The surface this antibody Fv covers on its target, a bacterial mRNA interferase, is made of strands, loops and a short helix, with charged side chains set among a few nonpolar ones. All structures and changes in binding described here are predicted, not measured.

Target: MKMKSDEPAEVRRGDILWINCDPSVGAEPRKTRTCLVVSNDLANRFGQAVTVIPTQRYSAERARRAYMVDLRGPRSDLPSARVANASMIMTYDRSRIAARAGRVSRETLRAVDSALALHLGIEAAREAG

Starting binder: VH: QVELVQSGAEVKKPGESLKISCKGSGYNFKNYYVGWVRQAPGKGLEWMGEIYAKLSVIEYSPSFQGQVTISADKSISTAYLQWSSLKASDTAMYYCARESQIEPGLLYWGQGTLVTVSS VL: DIALTQPASVSGSPGQSITISCTGTSSNIGGGFDVSWYQQHPGKAPKLMIYEDSKRLSGVSNRFSGSKSGNTASLTISGLQAEDEADYYCSSIDDSTDMFVFGGGTKLTVL

Predicted structure:
């Protein structure tokens, strides 16, 4: 049995997904865009929802910001050069997932961990790592 | 070896419809945005919008929303720009273009399609 | 406010240096967004020359250099040559739309 290329059979932390973010309000992400999965794999395996951070177009200035993570790399199938915005954490129902766009490296995921910890005020725990 | 090849020049009258094309090769066409840029005679470049063909996710520049239709056929690696009713002011060179995944900016350009609309 | 402003024309003699300015707003260049520069010879498609404010694409002469300060980016061409005669466009990204914006273009004449 094979999976269809556009159906996400299993969602894992570090996956990049196309997510329909609409309807949205105010500063929330809009439209269908690539997002990076940051929820843990127990939640991903057993939950009805997924927690993600959205991507935006890459800029070197954005990538230097503490809440932004450069996603450029050989393992992603992103539509353009992108950064992940860890200040915009969203939890979406799985029905919003339109397609899979790849996954990030372990190094990138460690950078995402640091950006999330900073944004959420968990700096002491991250400095021990 | 990324290439974008556009359809040939068009001469049209006001009120006629038109659909021009941009065929991508040398890469997985459906996984990247393809954008459209207008250049009126003797004028600068204007971003019109872009499409992600795999999901038909389309983003229009506000100036062009409702003025043109962007579409794609991913099975033949082709993006389209379409007018239902051309105006003389639509006379321009139209380029398709694509970003790199690494170097930001529009690295890859089609050769352009000249559209002339005159009575 | 997404327009980028460039001088309509600049000129220089062979061997001289010239600078083309590109002024944006806080929603693009002033917000820290990268500036790219494109060269367009008559009848040709634009060609990306500079990205990330100052980085040259492979094959672009080191006579071309870019810089940015505040709301303003600059393209400097040193050792001006006849083949540099072209139109030059700056570009950035608008924060609110996440879309490309272009300058109006600058015609460089080599006298």
């Amino acid at each position: 049995m094979k999976m269809k290329s556009d159906e996400p059979a299993e969602v894992r932390r570090g996956d990049i997904l196309w997510i329909n973010c609409d309807p949205s309000v105010g500063a929330e992400p809009r439209k269908t865009r690539t997002c990076l999965v940051v929820s843990n794999d127990l939640a991903n395996r057993f939950g009805q929802a997924v927690t993600v951070i959205p991507t935006q177009r890459y800029s070197a200035e954005r990538a230097r910001r503490a809440y932004m993570v450069d996603l450029r790399g050989p393992r992603s199938d992103l539509p353009s050069a992108r950064v992940a915005n860890a200040s915009m954490i969203m939890t979406y129902d799985r029905s919003r997932i339109a397609a899979r766009a790849g996954r990030v490296s372990r190094e990138t995921l460690r950078a995402v961990d640091s950006a999330l910890a900073l944004h959420l005020g968990i700096e002491a725990a991250r400095e021990a790592g | 070896q990324v290439e974008l090849v556009q359809s040939g020049a068009e001469v049209k009258k006001p009120g006629e419809s038109l659909k021009i094309s941009c065929k991508g090769s040398g890469y997985n066409f459906k996984n990247y945005y393809v954008g459209w840029v207008r250049q009126a005679p003797g004028k600068g470049l204007e971003w019109m919008g872009e499409i992600y063909a795999k999901l038909s996710v389309i983003e229009y520049s506000p100036s062009f929303q409702g003025q043109v239709t962007i579409s794609a056929d991913k099975s033949i690696s082709t993006a389209y720009l379409q007018w239902s009713s051309l105006k003389a002011s639509d006379t321009a060179m139209y380029y398709c273009a694509r970003e790199s995944q690494i170097e930001p900016g529009l690295l890859y350009w089609g050769q352009g399609t000249l559209v002339t609309v005159s009575s | 406010d997404i327009a980028l402003t460039q001088p309509a024309s600049v000129s220089g003699s062979p061997g001289q240096s010239i600078t083309i300015s590109c002024t944006g707003t806080s929603s693009n260049i002033g917000g820290g967004f990268d500036v790219s520069w494109y060269q367009q010879h008559p009848g040709k498609a634009p060609k990306l020359m500079i990205y990330e404010d100052s980085k040259r694409l492979s094959g672009v002469s080191n006579r071309f250099s870019g810089s940015k300060s505040g709301n303003t980016a600059s393209l400097t061409i040193s050792g001006l040559q006849a083949e540099d005669e072209a139109d030059y466009y700056c570009s950035s990204i608008d924060d609110s739309t996440d879309m490309f914006v272009f300058g109006g273009g600058t015609k460089l004449t080599v006298l």

Binder residues are marked HC (heavy chain) or LC (light chain), and unmarked residues are the target's. Numbering runs sequentially along each chain.

## LC position 100

Does the LC F100->Q variant gain or lose affinity? It loses predicted affinity. The phenylalanine in CDR-L3 rests against R57, which glutamine hardly reaches, and heavy-chain packing on A98 and S80 also goes. A flat ring probably supports the arginine better than a flexible amide does. The starting design remains the running best.

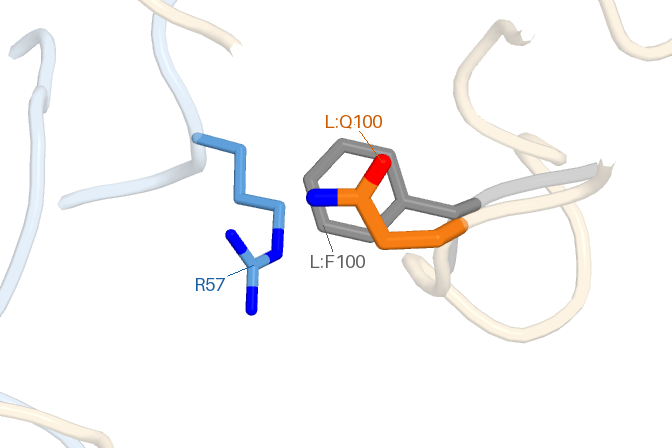
LC F100->Q beside R57, with the old side chain gray, the new one orange and target residues blue. Each close-up shows one of several predicted models, with close polar atoms joined by dashes; some don't hold up in repeat predictions, and the text doesn't count them.

## HC positions 31 and 54

Does HC N31->K + K54->R make a better or a worse binder? A better one, by prediction, and it becomes the running best. In CDR-H1, asparagine only grazes D77, whereas lysine packs against it and forms a salt bridge. In CDR-H2, arginine hydrogen-bonds to the backbone of R100, which the old lysine merely brushes. Either mutation could explain the gain.

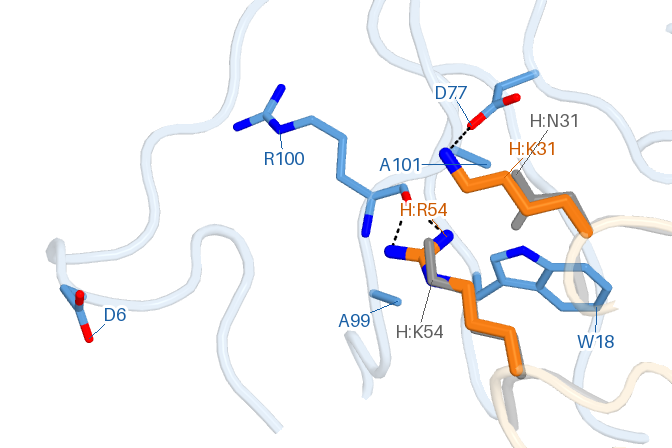
HC N31->K + K54->R, with D77 and R100.

## HC positions 31 and 54 again

Is binding impaired by HC K31->S + R54->K? Yes, predicted binding is impaired. Serine, short and uncharged, gives up the salt bridge to D77, and lysine drops the hydrogen bond to R100. This suggests that those contacts matter, without separating their contributions. HC K31 and HC R54 stay.

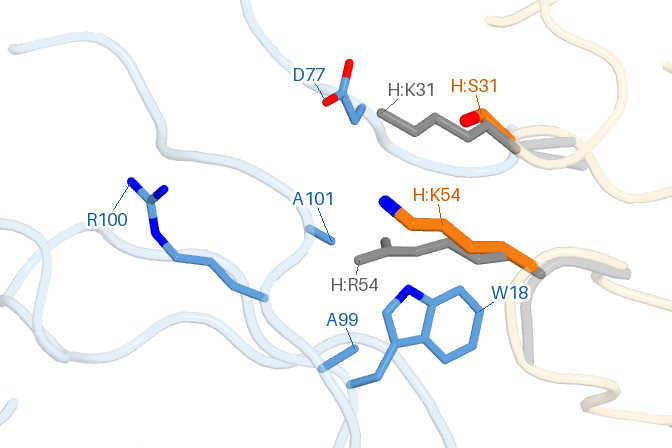
HC K31->S + R54->K, with D77 and R100.

## HC position 32

Does HC Y32->M help or hurt? Neither, in the prediction. Methionine packs against P79, with which this CDR-H1 tyrosine has only glancing contact. The added packing brings no evident benefit, and tyrosine is kept.

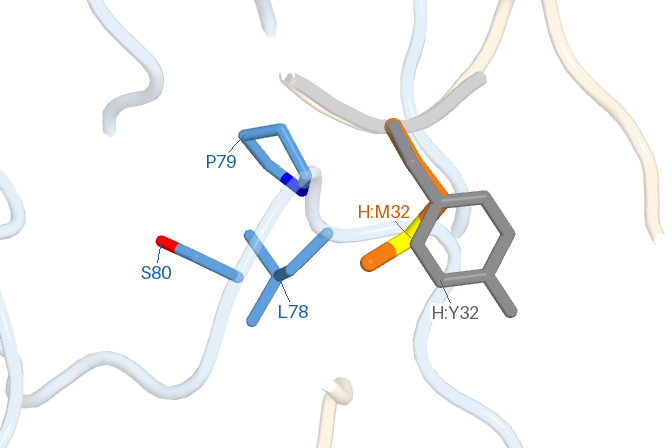
HC Y32->M near L78, P79 and S80.

## HC position 54

Is affinity gained or lost with HC R54->I? Computed affinity is lost, so arginine stays. Isoleucine's side chain cannot hydrogen-bond to the R100 backbone and finds no lasting contact. HC L55 regains packing on A98, but HC Y33 loses its backbone hydrogen bond with P79. Arginine's reach and hydrogen-bond donors seem to suit this position.

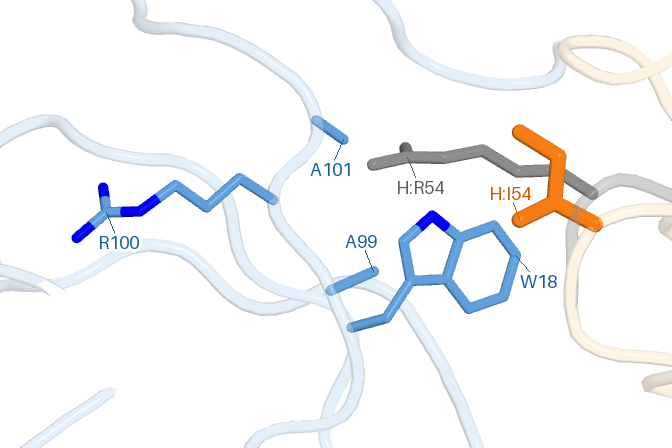
HC R54->I near A99, R100 and A101.

## LC position 33

Would you expect a better or a worse binder from LC F33->G? A better one is predicted, and it becomes the running best. Removing this CDR-L1 ring sacrifices packing on R62, and glycine makes no stable contact itself. Its neighbors do: the backbones of LC G31 and LC G32 now hydrogen-bond to R65 and S59, respectively.

Glycine may let the loop settle into a more favorable shape. The gain comes despite lost packing on A60 and lost heavy-chain hydrogen bonds to P79 and W18.

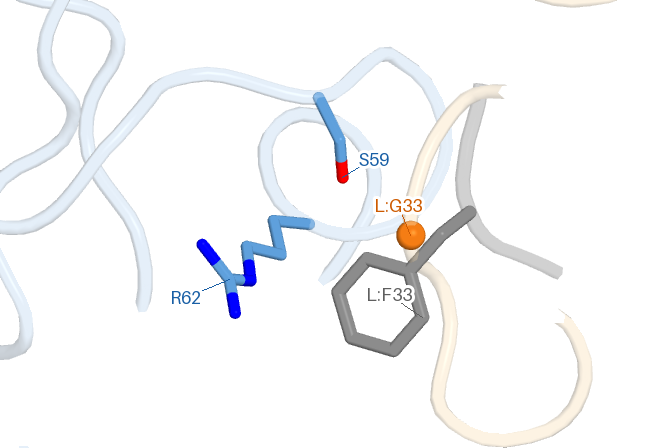
LC F33->G, with S59 and R62.

## HC position 32 again

Does HC Y32->D impair binding? Yes, in the prediction, so tyrosine remains. Both residues only skim P79, but elsewhere HC E99 stops packing on R57, and backbone hydrogen bonds from HC I102 to R72 and from LC T97 to target K31 disappear. Since methionine is tolerated here, a short, charged side chain may unsettle the surrounding loops.

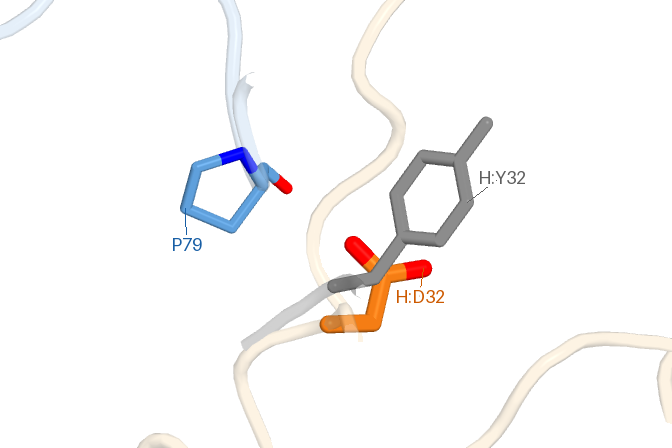
HC Y32->D beside P79.

## LC positions 32 and 34

Does LC G32->P + D34->G help or hurt? Neither: modelled binding is comparable, and the pair is not adopted. Proline keeps the backbone hydrogen bond to S59 and adds packing on E61, R62 and R65. Glycine gives up aspartate's packing on S59 and its hydrogen bond to the A60 backbone, though LC E52 now bonds there. Gains and losses around CDR-L1 may cancel.

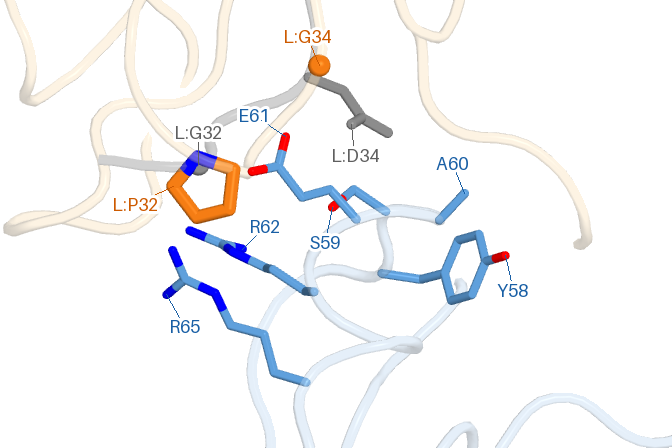
LC G32->P + D34->G, with S59, A60, E61, R62 and R65.

## HC positions 32 and 33

Does the HC Y32->F + Y33->R variant gain or lose affinity? It loses a great deal of predicted affinity and is set aside. Phenylalanine, like the tyrosine it replaces, scarcely meets P79. Arginine preserves the packing on P79 but brings positive charge close to R57 and R82, and HC K31 stops packing on D77. Repulsion is a likely cause, although neither mutation is tested alone.

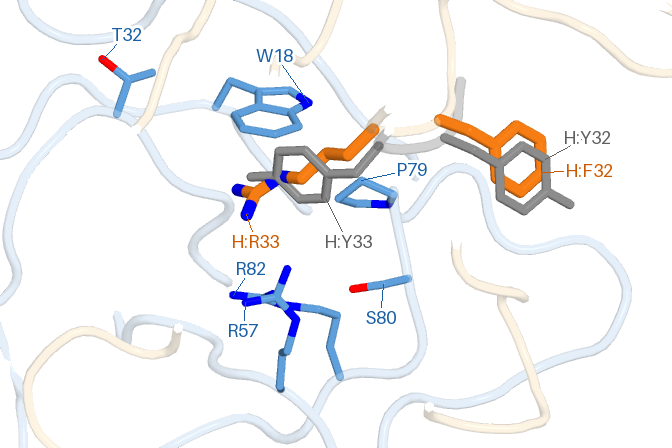
HC Y32->F + Y33->R, with R57, P79 and R82.

## HC position 103

Does HC E103->I turn this into a better or a worse binder? A better one, as computed, and it is the new running best. Neither side chain at this CDR-H3 position holds a contact with the target, so the effect appears indirect. HC S100 gains a backbone-to-backbone hydrogen bond with A81, HC Y33 packs against W18, and LC D34 recovers its packing on A60. Isoleucine may favor a loop shape that seats the binder better.

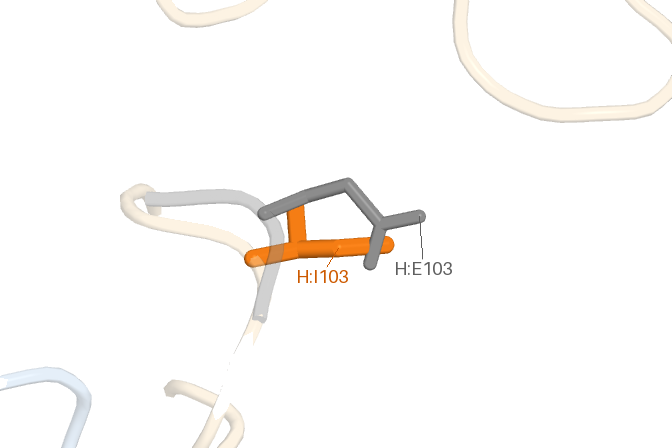
HC E103->I, with no target residue near enough to draw.

## HC position 100

Is binding impaired by HC S100->L? Yes, it is predicted to weaken, and serine stays. Both residues make the same backbone hydrogen bond from CDR-H3 to A81, so the contacts leave this loss unexplained.

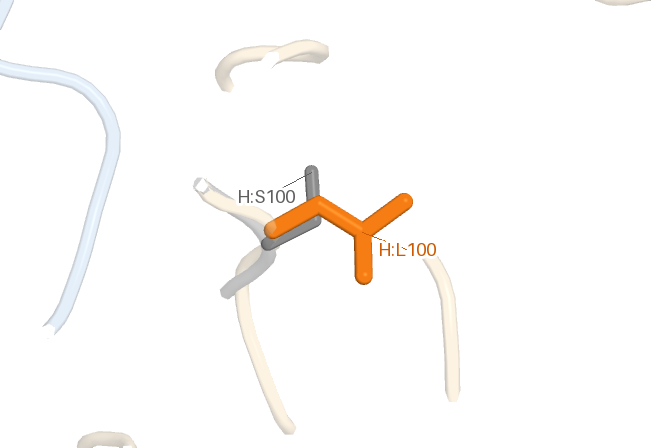
HC S100->L, with no target residue in drawing range.

## HC position 99

Does HC E99->Y help or hurt? Neither is predicted, so glutamate is retained. Tyrosine keeps this CDR-H3 position's packing on S80 but forfeits the salt bridge with R57, and light-chain bridges to E61 and R82 also go. New contacts may compensate: HC Y33 regains its backbone hydrogen bond with P79, while LC D95 adds one to R62 and a salt bridge with R65.

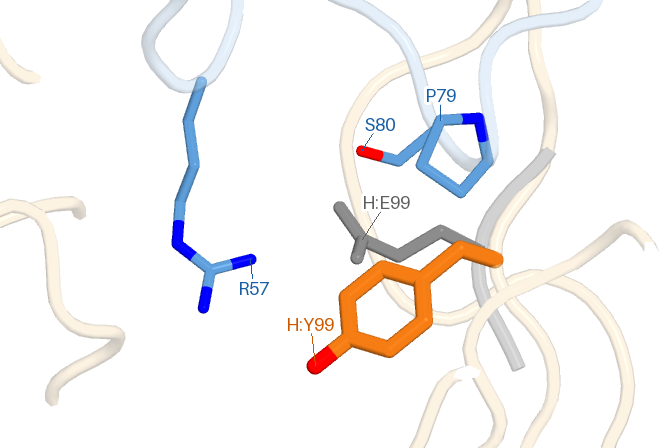
HC E99->Y, with R57, P79 and S80.

## LC position 98

Does affinity rise or fall with LC D98->N? Predicted affinity falls, and aspartate stays. Asparagine preserves this CDR-L3 residue's hydrogen bonds and packing with R57, but loses the salt bridges to R62 and R82 and the packing on Q56. Because the side chains are so alike in shape, the negative charge is probably what matters.

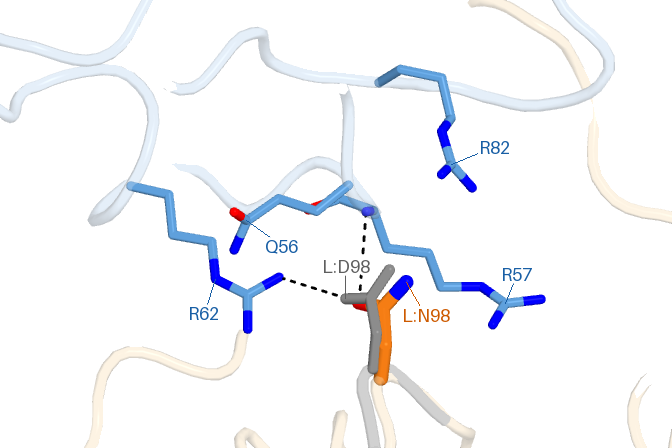
LC D98->N among Q56, R57, R62 and R82.

## Position 52 of each chain

Is the binder better or worse with HC Y52->R + LC E52->Q? Far worse, by prediction, and the running best stands. In CDR-H2, arginine still lies against W18 but trades packing on P79 for a salt bridge and a hydrogen bond with D77. In CDR-L2, glutamine still meets Y58 but loses the salt bridge to R72. HC R54 also releases the R100 backbone. Either mutation could be responsible, and the new bonds to D77 apparently cannot cover the cost.

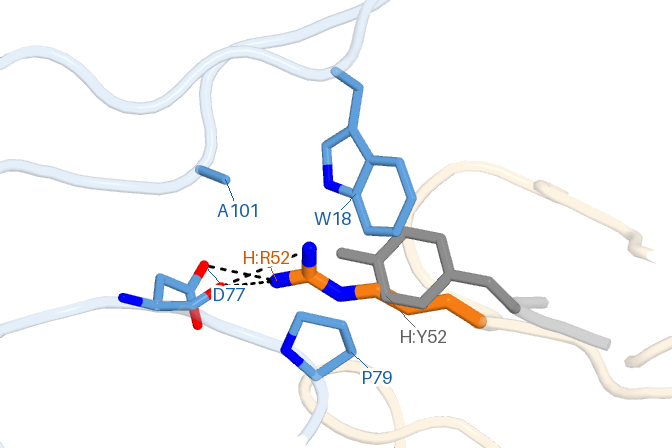
HC Y52->R, with W18, D77 and P79.

## What the predictions favor

The best design overall carries HC N31->K + K54->R + E103->I and LC F33->G, and is predicted to bind far better than the start.

Final binder: VH: QVELVQSGAEVKKPGESLKISCKGSGYNFKKYYVGWVRQAPGKGLEWMGEIYARLSVIEYSPSFQGQVTISADKSISTAYLQWSSLKASDTAMYYCARESQIIPGLLYWGQGTLVTVSS VL: DIALTQPASVSGSPGQSITISCTGTSSNIGGGGDVSWYQQHPGKAPKLMIYEDSKRLSGVSNRFSGSKSGNTASLTISGLQAEDEADYYCSSIDDSTDMFVFGGGTKLTVL

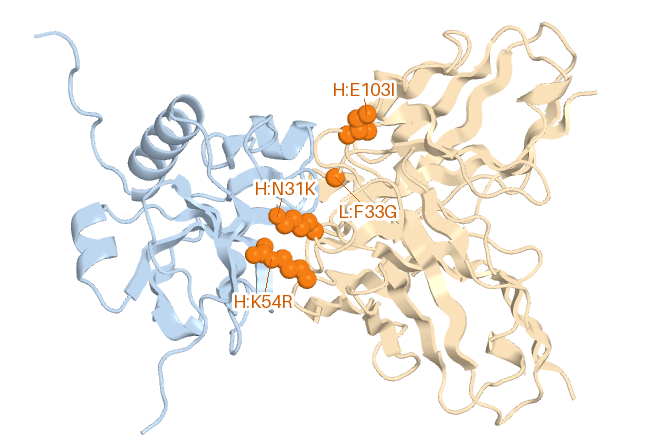
The whole final complex, with the target pale blue, the binder pale orange and side chains that differ from the start as orange spheres.

The predictions favor acidic residues facing the target's arginines, most clearly LC D98 against R62 and R82. HC E50 pairs with R57, LC D95 with R62 and LC E52 with R72, though none is tested alone, and HC E99 can give way to tyrosine. Aromatic rings supply the packing: LC F100 on R57, and HC Y33 and HC Y52 on W18 and P79. Long basic side chains suit HC 31, opposite D77, and HC 54, where arginine reaches the R100 backbone. Glycine at LC 33 and isoleucine at HC 103 are favored too, probably through loop shape.

The predictions argue against neutralizing LC D98, and against glutamine at LC 100, aspartate at HC 32, isoleucine at HC 54 and leucine at HC 100. On the less direct evidence of paired mutations, they also disfavor arginine in place of HC Y52, or of HC Y33, where its charge sits beside R57 and R82.